# Designing a nanobody against a DUF4325 domain-containing protein

A glutamine sits between an isoleucine and an arginine on one of the target's helices, a polar side chain with a greasy neighbour on one side and a charged one on the other. That mixture is typical of this site on a DUF4325 domain-containing protein from Vibrionaceae.

Target sequence: MIMKTKIAINKSDLASRRTASVERKALEEAILFGDAVEVDLESVNSISESYSDELFGVLVAKHGLDAFVKQVTILNAKESILRSIAKVIQRREIERKKPFETAENVAMA

The binder is a 121-residue nanobody, with binding loops CDR1, CDR2 and CDR3.

Starting sequence: QVQLQESGGGLVQPGGSLRLSCAASGRILSLYGTSWFRQAPGKEREFVAVALEDGGETFYADSVQGRFTVSRDDAKNTVYLQMNSLKPEDTAVYYCAILVILPSGRLGEYWGQGTQVTVSA

This is the structural model for those sequences.
């Protein structure tokens, strides 16, 4: 039996990274168990980059874009919301797949 | 079904230039993010460059910084890699990868079949 998890975000304007972190934990649990997740964004009119990154970007950073696109479906989102999500997940995937910048370079900061 | 076609590869002398193209076909709502990778014989595939949507943020591997430039034409769903001051170590098969928004609202990642670049005297 394939399990589906449905999550609806019933808030018009998404800006709090802390709130996004709580929502991310529910999605992350589903991803770790291999479940399909549907995220309904019908009510959402705006999303900050920080919220989008915390909710979706961090999942890609941790689990990879391939797992994310296979298991997560975004429903009823405005195109601007989809573009925000695409932006943050691609940044995180590219960062995850870039040749490692050495730890020595970090020490220069 | 989204498909990518790279083109523009070939044989070039050291110091020369090539421009690679990556054209997407099929039904998409928008072409969002694009990246280039390469694989030399006997080596693992490595990151080359990426162009992000929304203002064209770009990142390059250290080995190509200052010599390669990514650009895009969203009206044609096409991404370009301008490769200048080419060196023998740039010899590889070059692949593009894109992130797209599909009509279903899903995000998809797609890869091309690759185009050969050979830099040799």

All structures and effects on binding here are computed, not measured. Residues are numbered sequentially along each chain, without an antibody numbering scheme. Each trial changes the binder and is compared with the working design, the best so far. At first this is the starting sequence, which has no reliable placement on the target.

## Trial 1: glycine 33 to asparagine, phenylalanine 59 to tryptophan, glycine 105 to aspartate

Q: What does one change in each loop do?

A: Predicted binding is weaker. All three side chains grow, but neither version docks reliably, so contacts cannot explain the loss.

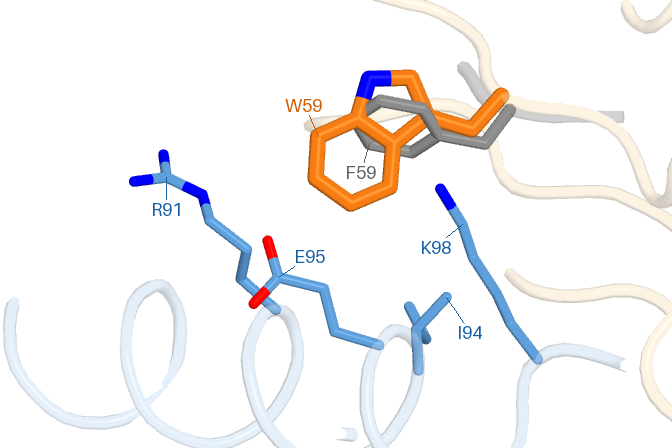
Phenylalanine 59 to tryptophan near target Arg91 and Ile94, with the old side chain gray, the new one orange and target residues blue. Throughout, dashed lines are the polar contacts of just the one model drawn; some don't hold up in repeat predictions, and the text doesn't count them.

## Trial 2: glycine 33 to alanine, aspartate 54 to phenylalanine, leucine 99 to asparagine

Q: How does this set, also spanning all three loops, fare?

A: It comes out behind in the prediction. CDR2 loses a charge and CDR3 becomes more polar, but placement remains uncertain and no single change can be blamed.

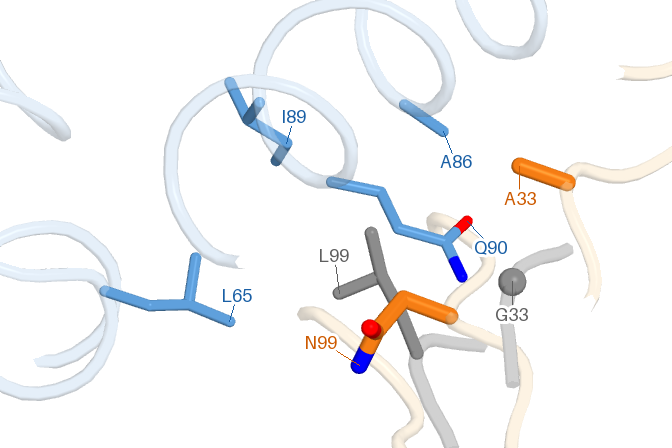
Leucine 99 to asparagine and glycine 33 to alanine, with target Ala86, Ile89 and Gln90.

## Trial 3: arginine 106 to leucine

Q: What if a charged CDR3 residue turns hydrophobic?

A: The predicted effect is negative. With no settled binding position, there is no contact to trace it to.

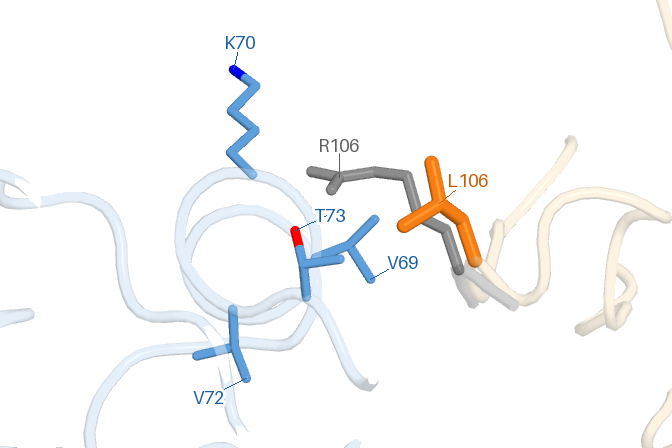
Arginine 106 to leucine, with target Val69, Lys70 and Thr73.

## Trial 4: isoleucine 101 to leucine

Q: What does moving a branch in this CDR3 side chain do?

A: It brings a predicted loss. Size and hydrophobicity are preserved, and the complex is too uncertain to show why shape matters.

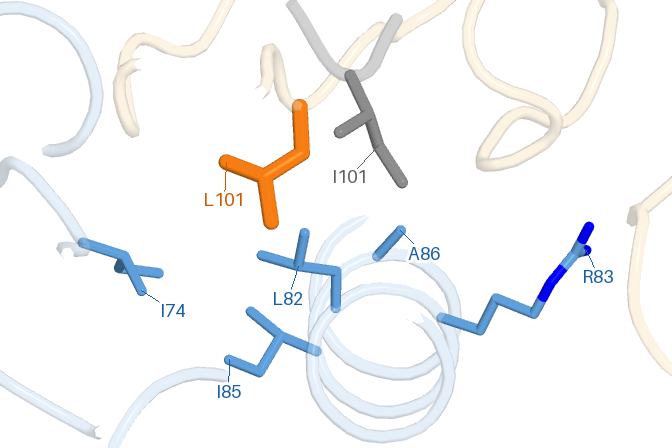
Isoleucine 101 to leucine, with target Leu82, Arg83 and Ala86.

## Trial 5: leucine 99 to arginine

Q: How does a positive charge fare here in CDR3?

A: It is predicted to be deleterious. Docking is still unresolved, leaving the cause open and the starting sequence as the working design.

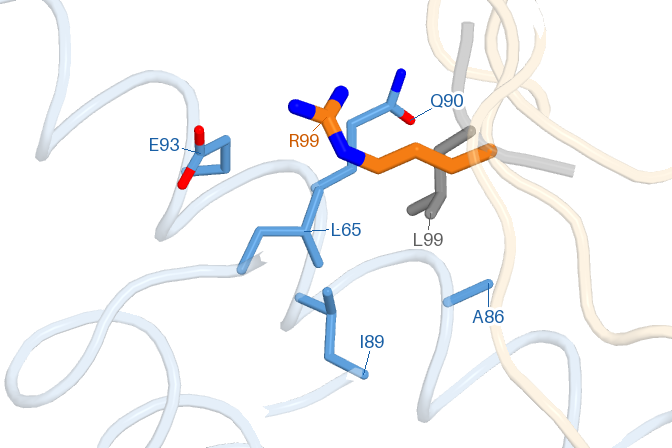
Leucine 99 to arginine, with target Ile89, Gln90 and Glu93.

## Trial 6: glutamate 109 to arginine

Q: What follows from reversing a charge late in CDR3?

A: Predicted binding is stronger, and the change is carried forward. The nanobody now has a defined position. Its Arg109 forms salt bridges with target Asp66 and Glu93 and rests against target Leu65 and Val69.

Arginine pairs a long, partly nonpolar stem with a positive tip, matching a patch of hydrophobic and acidic residues. The original glutamate would probably be repelled there.

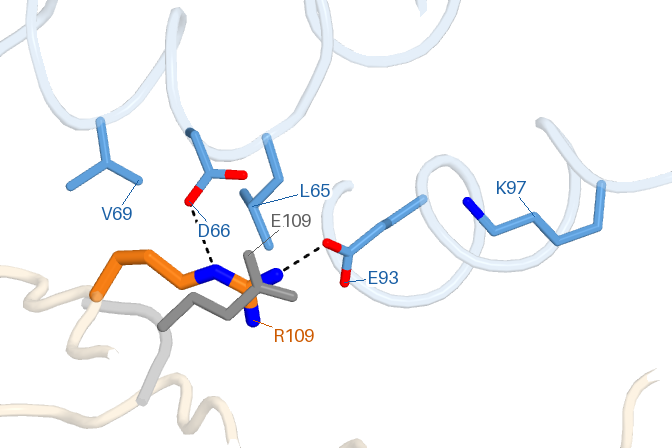
Glutamate 109 to arginine, with target Leu65, Asp66, Val69 and Glu93.

## Trial 7: serine 35 to arginine, leucine 99 to tryptophan, glycine 108 to arginine

Q: What do three larger side chains in CDR1 and CDR3 do?

A: They cause a large predicted loss, and reliable docking disappears. In the working design, binder Leu99 nestles against target Ala86, Ile89 and Gln90. Binder Ser35 grazes target Gln90 and Glu93, while binder Gly108 brushes target Val69. Crowding is plausible, though the changes cannot be separated.

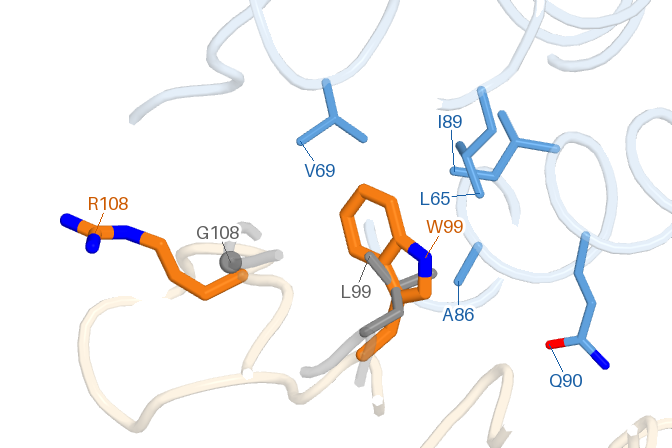
Leucine 99 to tryptophan and glycine 108 to arginine, with target Val69, Ala86, Ile89 and Gln90.

## Trial 8: arginine 109 to glycine

Q: What happens when this CDR3 side chain is removed?

A: Predicted binding is much weaker. Glycine can neither pair with target Asp66 and Glu93 nor cover target Leu65 and Val69, and the placement becomes uncertain. This suggests that arginine contributes contacts of its own, beyond simply displacing an unfavorable glutamate.

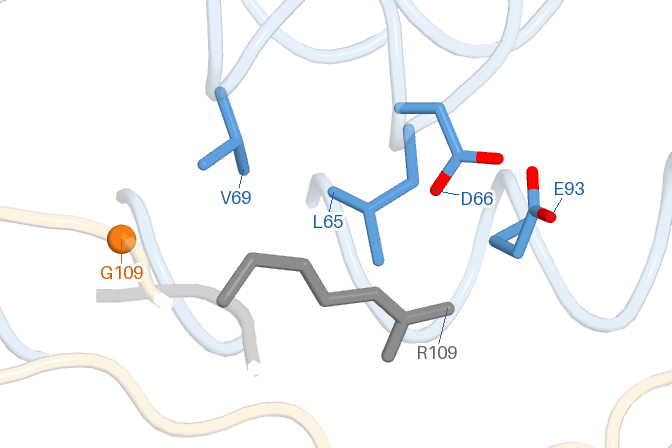
Arginine 109 to glycine, with target Leu65, Asp66, Val69 and Glu93.

## Trial 9: leucine 99 to phenylalanine, arginine 106 to glutamate, arginine 109 to leucine

Q: How do these three CDR3 changes fare together?

A: The predicted effect is negative, and the complex loses its defined arrangement. Leucine at binder position 109 cannot make the salt bridges, a likely contributor. But the changes also alter binder Arg106, which lies against target Thr73, and binder Leu99 on the target helix, so the blame may be shared.

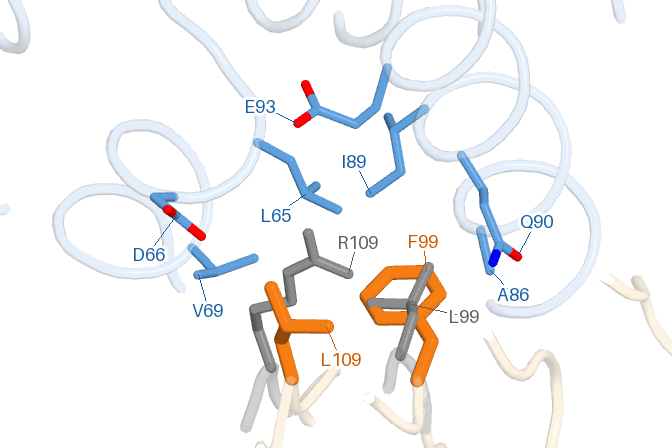
Arginine 109 to leucine and leucine 99 to phenylalanine, with target Asp66, Ile89, Gln90 and Glu93.

## Trial 10: glutamate 53 to aspartate

Q: What does shortening an acidic CDR2 side chain do?

A: It comes out ahead in the prediction and joins the working design. Binder Glu53 only skims target Arg83, whereas Asp53 forms a salt bridge with it. The charge is the same, so the gain probably comes from a shorter, less flexible side chain holding it in a better place.

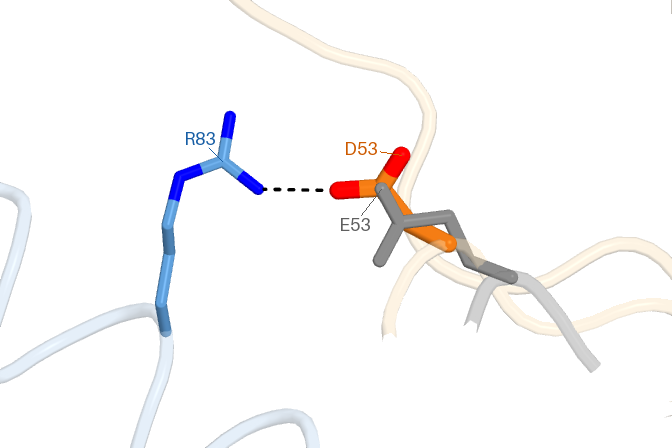
Glutamate 53 to aspartate, with target Arg83.

## Trial 11: leucine 29 to valine

Q: What does shortening a hydrophobic CDR1 side chain do?

A: Predicted binding is weaker. Binder Leu29 makes glancing contact with target Glu79, and valine has no consistent contact at all. The extra reach may matter, although so light a touch is thin evidence.

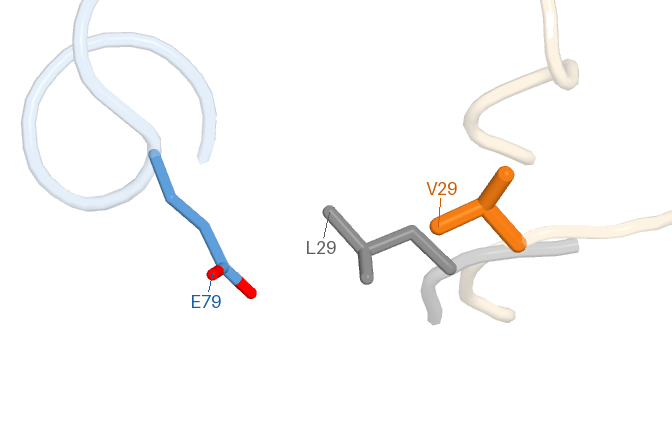
Leucine 29 to valine, with target Glu79.

## Trial 12: leucine 52 to threonine

Q: How does a smaller, more polar residue fare here in CDR2?

A: It is predicted to be strongly deleterious. Like leucine, the threonine sits against target Gln90. It also meets target Ile94, and binder Arg109 adds packing against target Asp66. These contacts do not explain the loss; one possibility is that a hydroxyl is poorly accommodated where leucine offers only hydrocarbon.

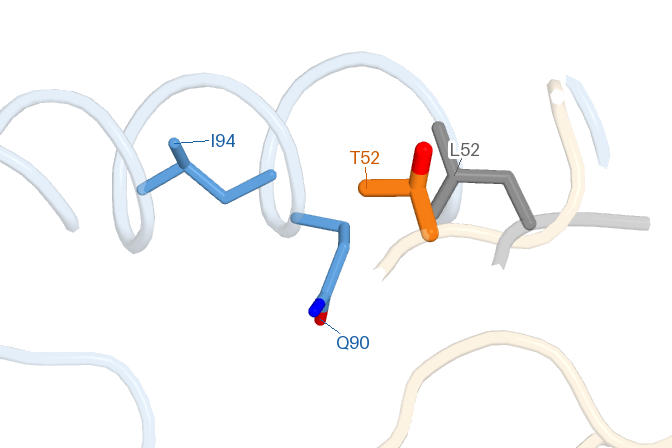
Leucine 52 to threonine, with target Gln90 and Ile94.

## Trial 13: leucine 52 to phenylalanine

Q: What about an aromatic ring at the same position?

A: The result is a predicted loss, milder than with threonine. The ring keeps contact with target Gln90 and extends to target Arg91 and Ile94. Touching more of the target does not ensure a better fit, and this spot may prefer a medium-sized aliphatic side chain.

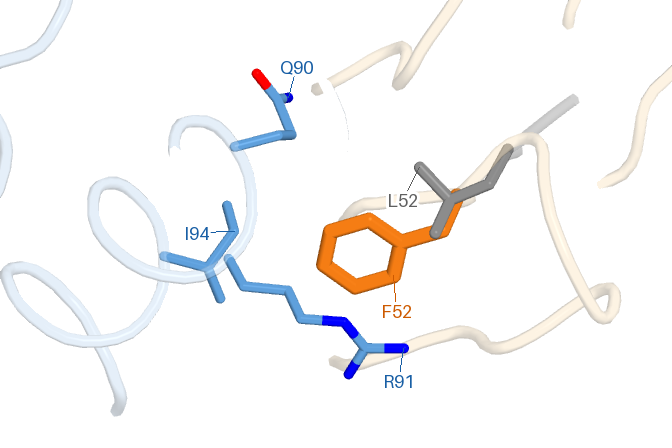
Leucine 52 to phenylalanine, with target Gln90, Arg91 and Ile94.

## Trial 14: tyrosine 32 to proline, leucine 52 to isoleucine, glycine 105 to arginine

Q: What do these changes, one per loop, do together?

A: They give a large predicted gain, and all three are carried forward. Binder Tyr32 lies against target Ala86 and Lys87. Its replacement, Pro32, keeps the Ala86 contact and makes a backbone hydrogen bond to target Gln90. Binder Ile52 still meets target Gln90 and now also Lys87. Binder Arg105 lightly brushes target Ile74 and Leu82, as glycine does, along with Ala77, Lys78 and Glu79.

Nearby, binder Leu29 settles against target Glu79, and binder Ser30 switches its hydrogen bond from target Arg83 to Glu79. Proline may stiffen CDR1 in a useful shape, but no change is tested alone, so the credit belongs to the set.

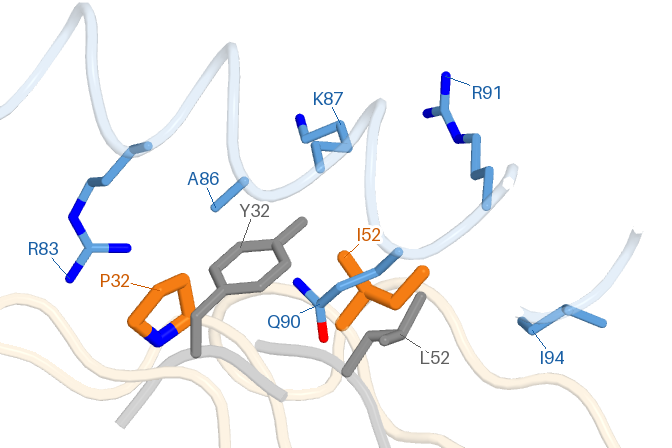
Tyrosine 32 to proline and leucine 52 to isoleucine, with target Ala86, Lys87 and Gln90.

## Trial 15: leucine 29 to valine, leucine 99 to isoleucine, leucine 107 to tyrosine

Q: What comes of replacing three leucines in CDR1 and CDR3?

A: The variant comes out behind in the prediction. Binder Tyr107 keeps leucine's contact with target Leu82, spreads to Val69, Ile85 and Ala86, and hydrogen-bonds to the backbone of Leu82 and Ala86. Binder Asp54 gains a salt bridge with target Lys87.

However, binder Ile99 retains only target Gln90, giving up Ala86 and Ile89. Binder Val29 still meets target Glu79, but binder Ser30 loses its hydrogen bond there. These losses may outweigh the additions.

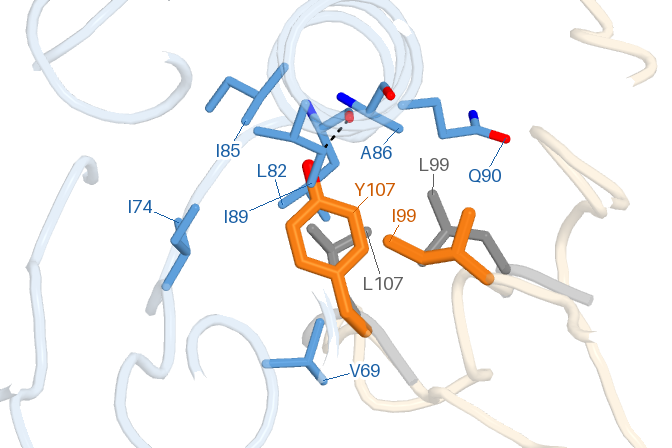
Leucine 107 to tyrosine and leucine 99 to isoleucine, with target Leu82, Ala86, Ile89 and Gln90.

## Trial 16: arginine 106 to methionine

Q: How does a long but uncharged side chain fare here in CDR3?

A: The predicted effect is negative. Both residues lie against target Thr73, so contacts leave this unexplained. Leucine also falls behind at this position in trial 3, suggesting that arginine's charge or polar tip helps.

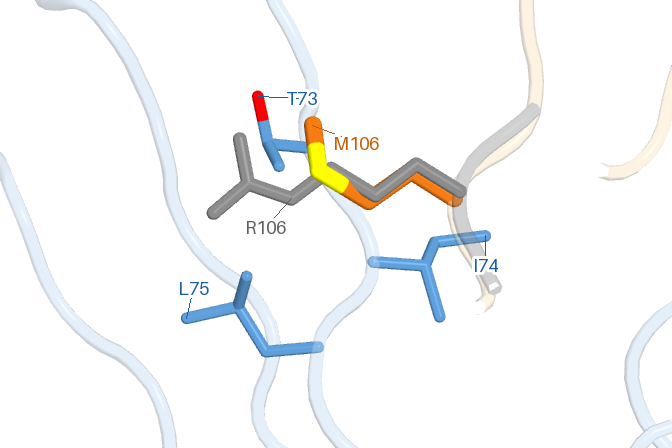
Arginine 106 to methionine, with target Thr73, Ile74 and Leu75.

## Trial 17: glycine 33 to leucine, arginine 105 to phenylalanine, leucine 107 to tyrosine

Q: What does this combination in CDR1 and CDR3 do?

A: Predicted binding is far weaker, and the nanobody no longer docks reliably. In the working design, binder Gly33 lies just within reach of target Gln90, so leucine may not fit. Binder Arg105's light contacts and Leu107's packing against target Leu82 are also at stake. Tyr107 allows docking in trial 15, which casts more suspicion on the other two changes.

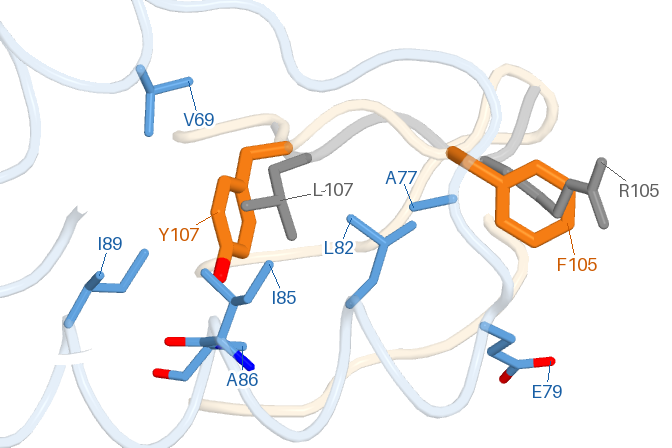
Leucine 107 to tyrosine and arginine 105 to phenylalanine, laid onto the earlier design's pose, with target Val69, Glu79, Leu82 and Ala86.

## Trial 18: glycine 108 to leucine

Q: What does adding a hydrophobic side chain here in CDR3 do?

A: It is predicted to be neutral and is not kept. Glycine brushes target Val69, while leucine finds no lasting partner. Binder Ser30 gains a hydrogen bond to target Arg83, and binder Arg105 takes over from Leu107 in packing against target Leu82. Binder Arg109 loses its salt bridge with target Asp66. The gains and losses may roughly cancel.

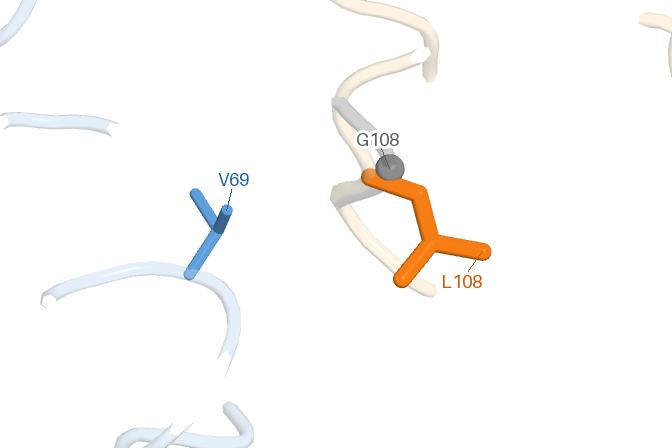
Glycine 108 to leucine, with target Val69.

## The final design

The best design is the one from trial 14, far ahead of the start in the prediction and with a confidently modelled interface. It carries tyrosine 32 to proline, leucine 52 to isoleucine, glutamate 53 to aspartate, glycine 105 to arginine and glutamate 109 to arginine.

Final sequence: QVQLQESGGGLVQPGGSLRLSCAASGRILSLPGTSWFRQAPGKEREFVAVAIDDGGETFYADSVQGRFTVSRDDAKNTVYLQMNSLKPEDTAVYYCAILVILPSRRLGRYWGQGTQVTVSA

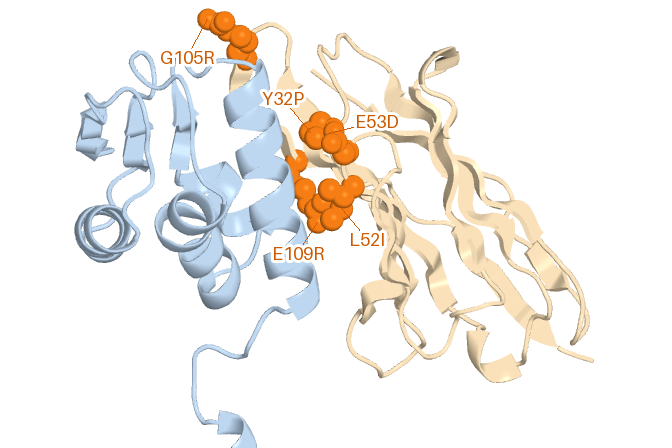
The whole final complex, with the target pale blue, the binder pale orange and side chains that differ from the start as orange spheres.

## What this target wants from a binder

The predictions favor well-placed complementary charges. The clearest case is arginine at binder position 109, reaching target Asp66 and Glu93 across Leu65 and Val69. The target's basic residues suit acids: binder Asp53 pairs with target Arg83 and Lys87, and binder Glu57, never varied, with target Arg91.

Along the helix carrying target Gln90, they favor medium-sized aliphatic side chains. Binder Leu99 covers target Ala86, Ile89 and Gln90, binder Ile52 meets target Lys87 and Gln90, and binder Ile101 and Leu107 share target Leu82. Ile52 is supported only as a set with binder Pro32, whose backbone bonds to target Gln90, and binder Arg105.

Around this core, binder Leu29 and Ser30 hold target Glu79, and binder Arg106 rests on target Thr73. Binder Phe47, Val50 and Phe59 surround target Ile94, while framework Trp111 packs against and hydrogen-bonds to target Asp66.

The predictions disfavor losing arginine at binder position 109 or 106, shortening Leu29, and placing threonine or phenylalanine at position 52. Every variant that replaces binder Gly33 or Leu99 also falls behind, though mostly alongside other changes. Extra contacts alone are no reason to expect stronger binding.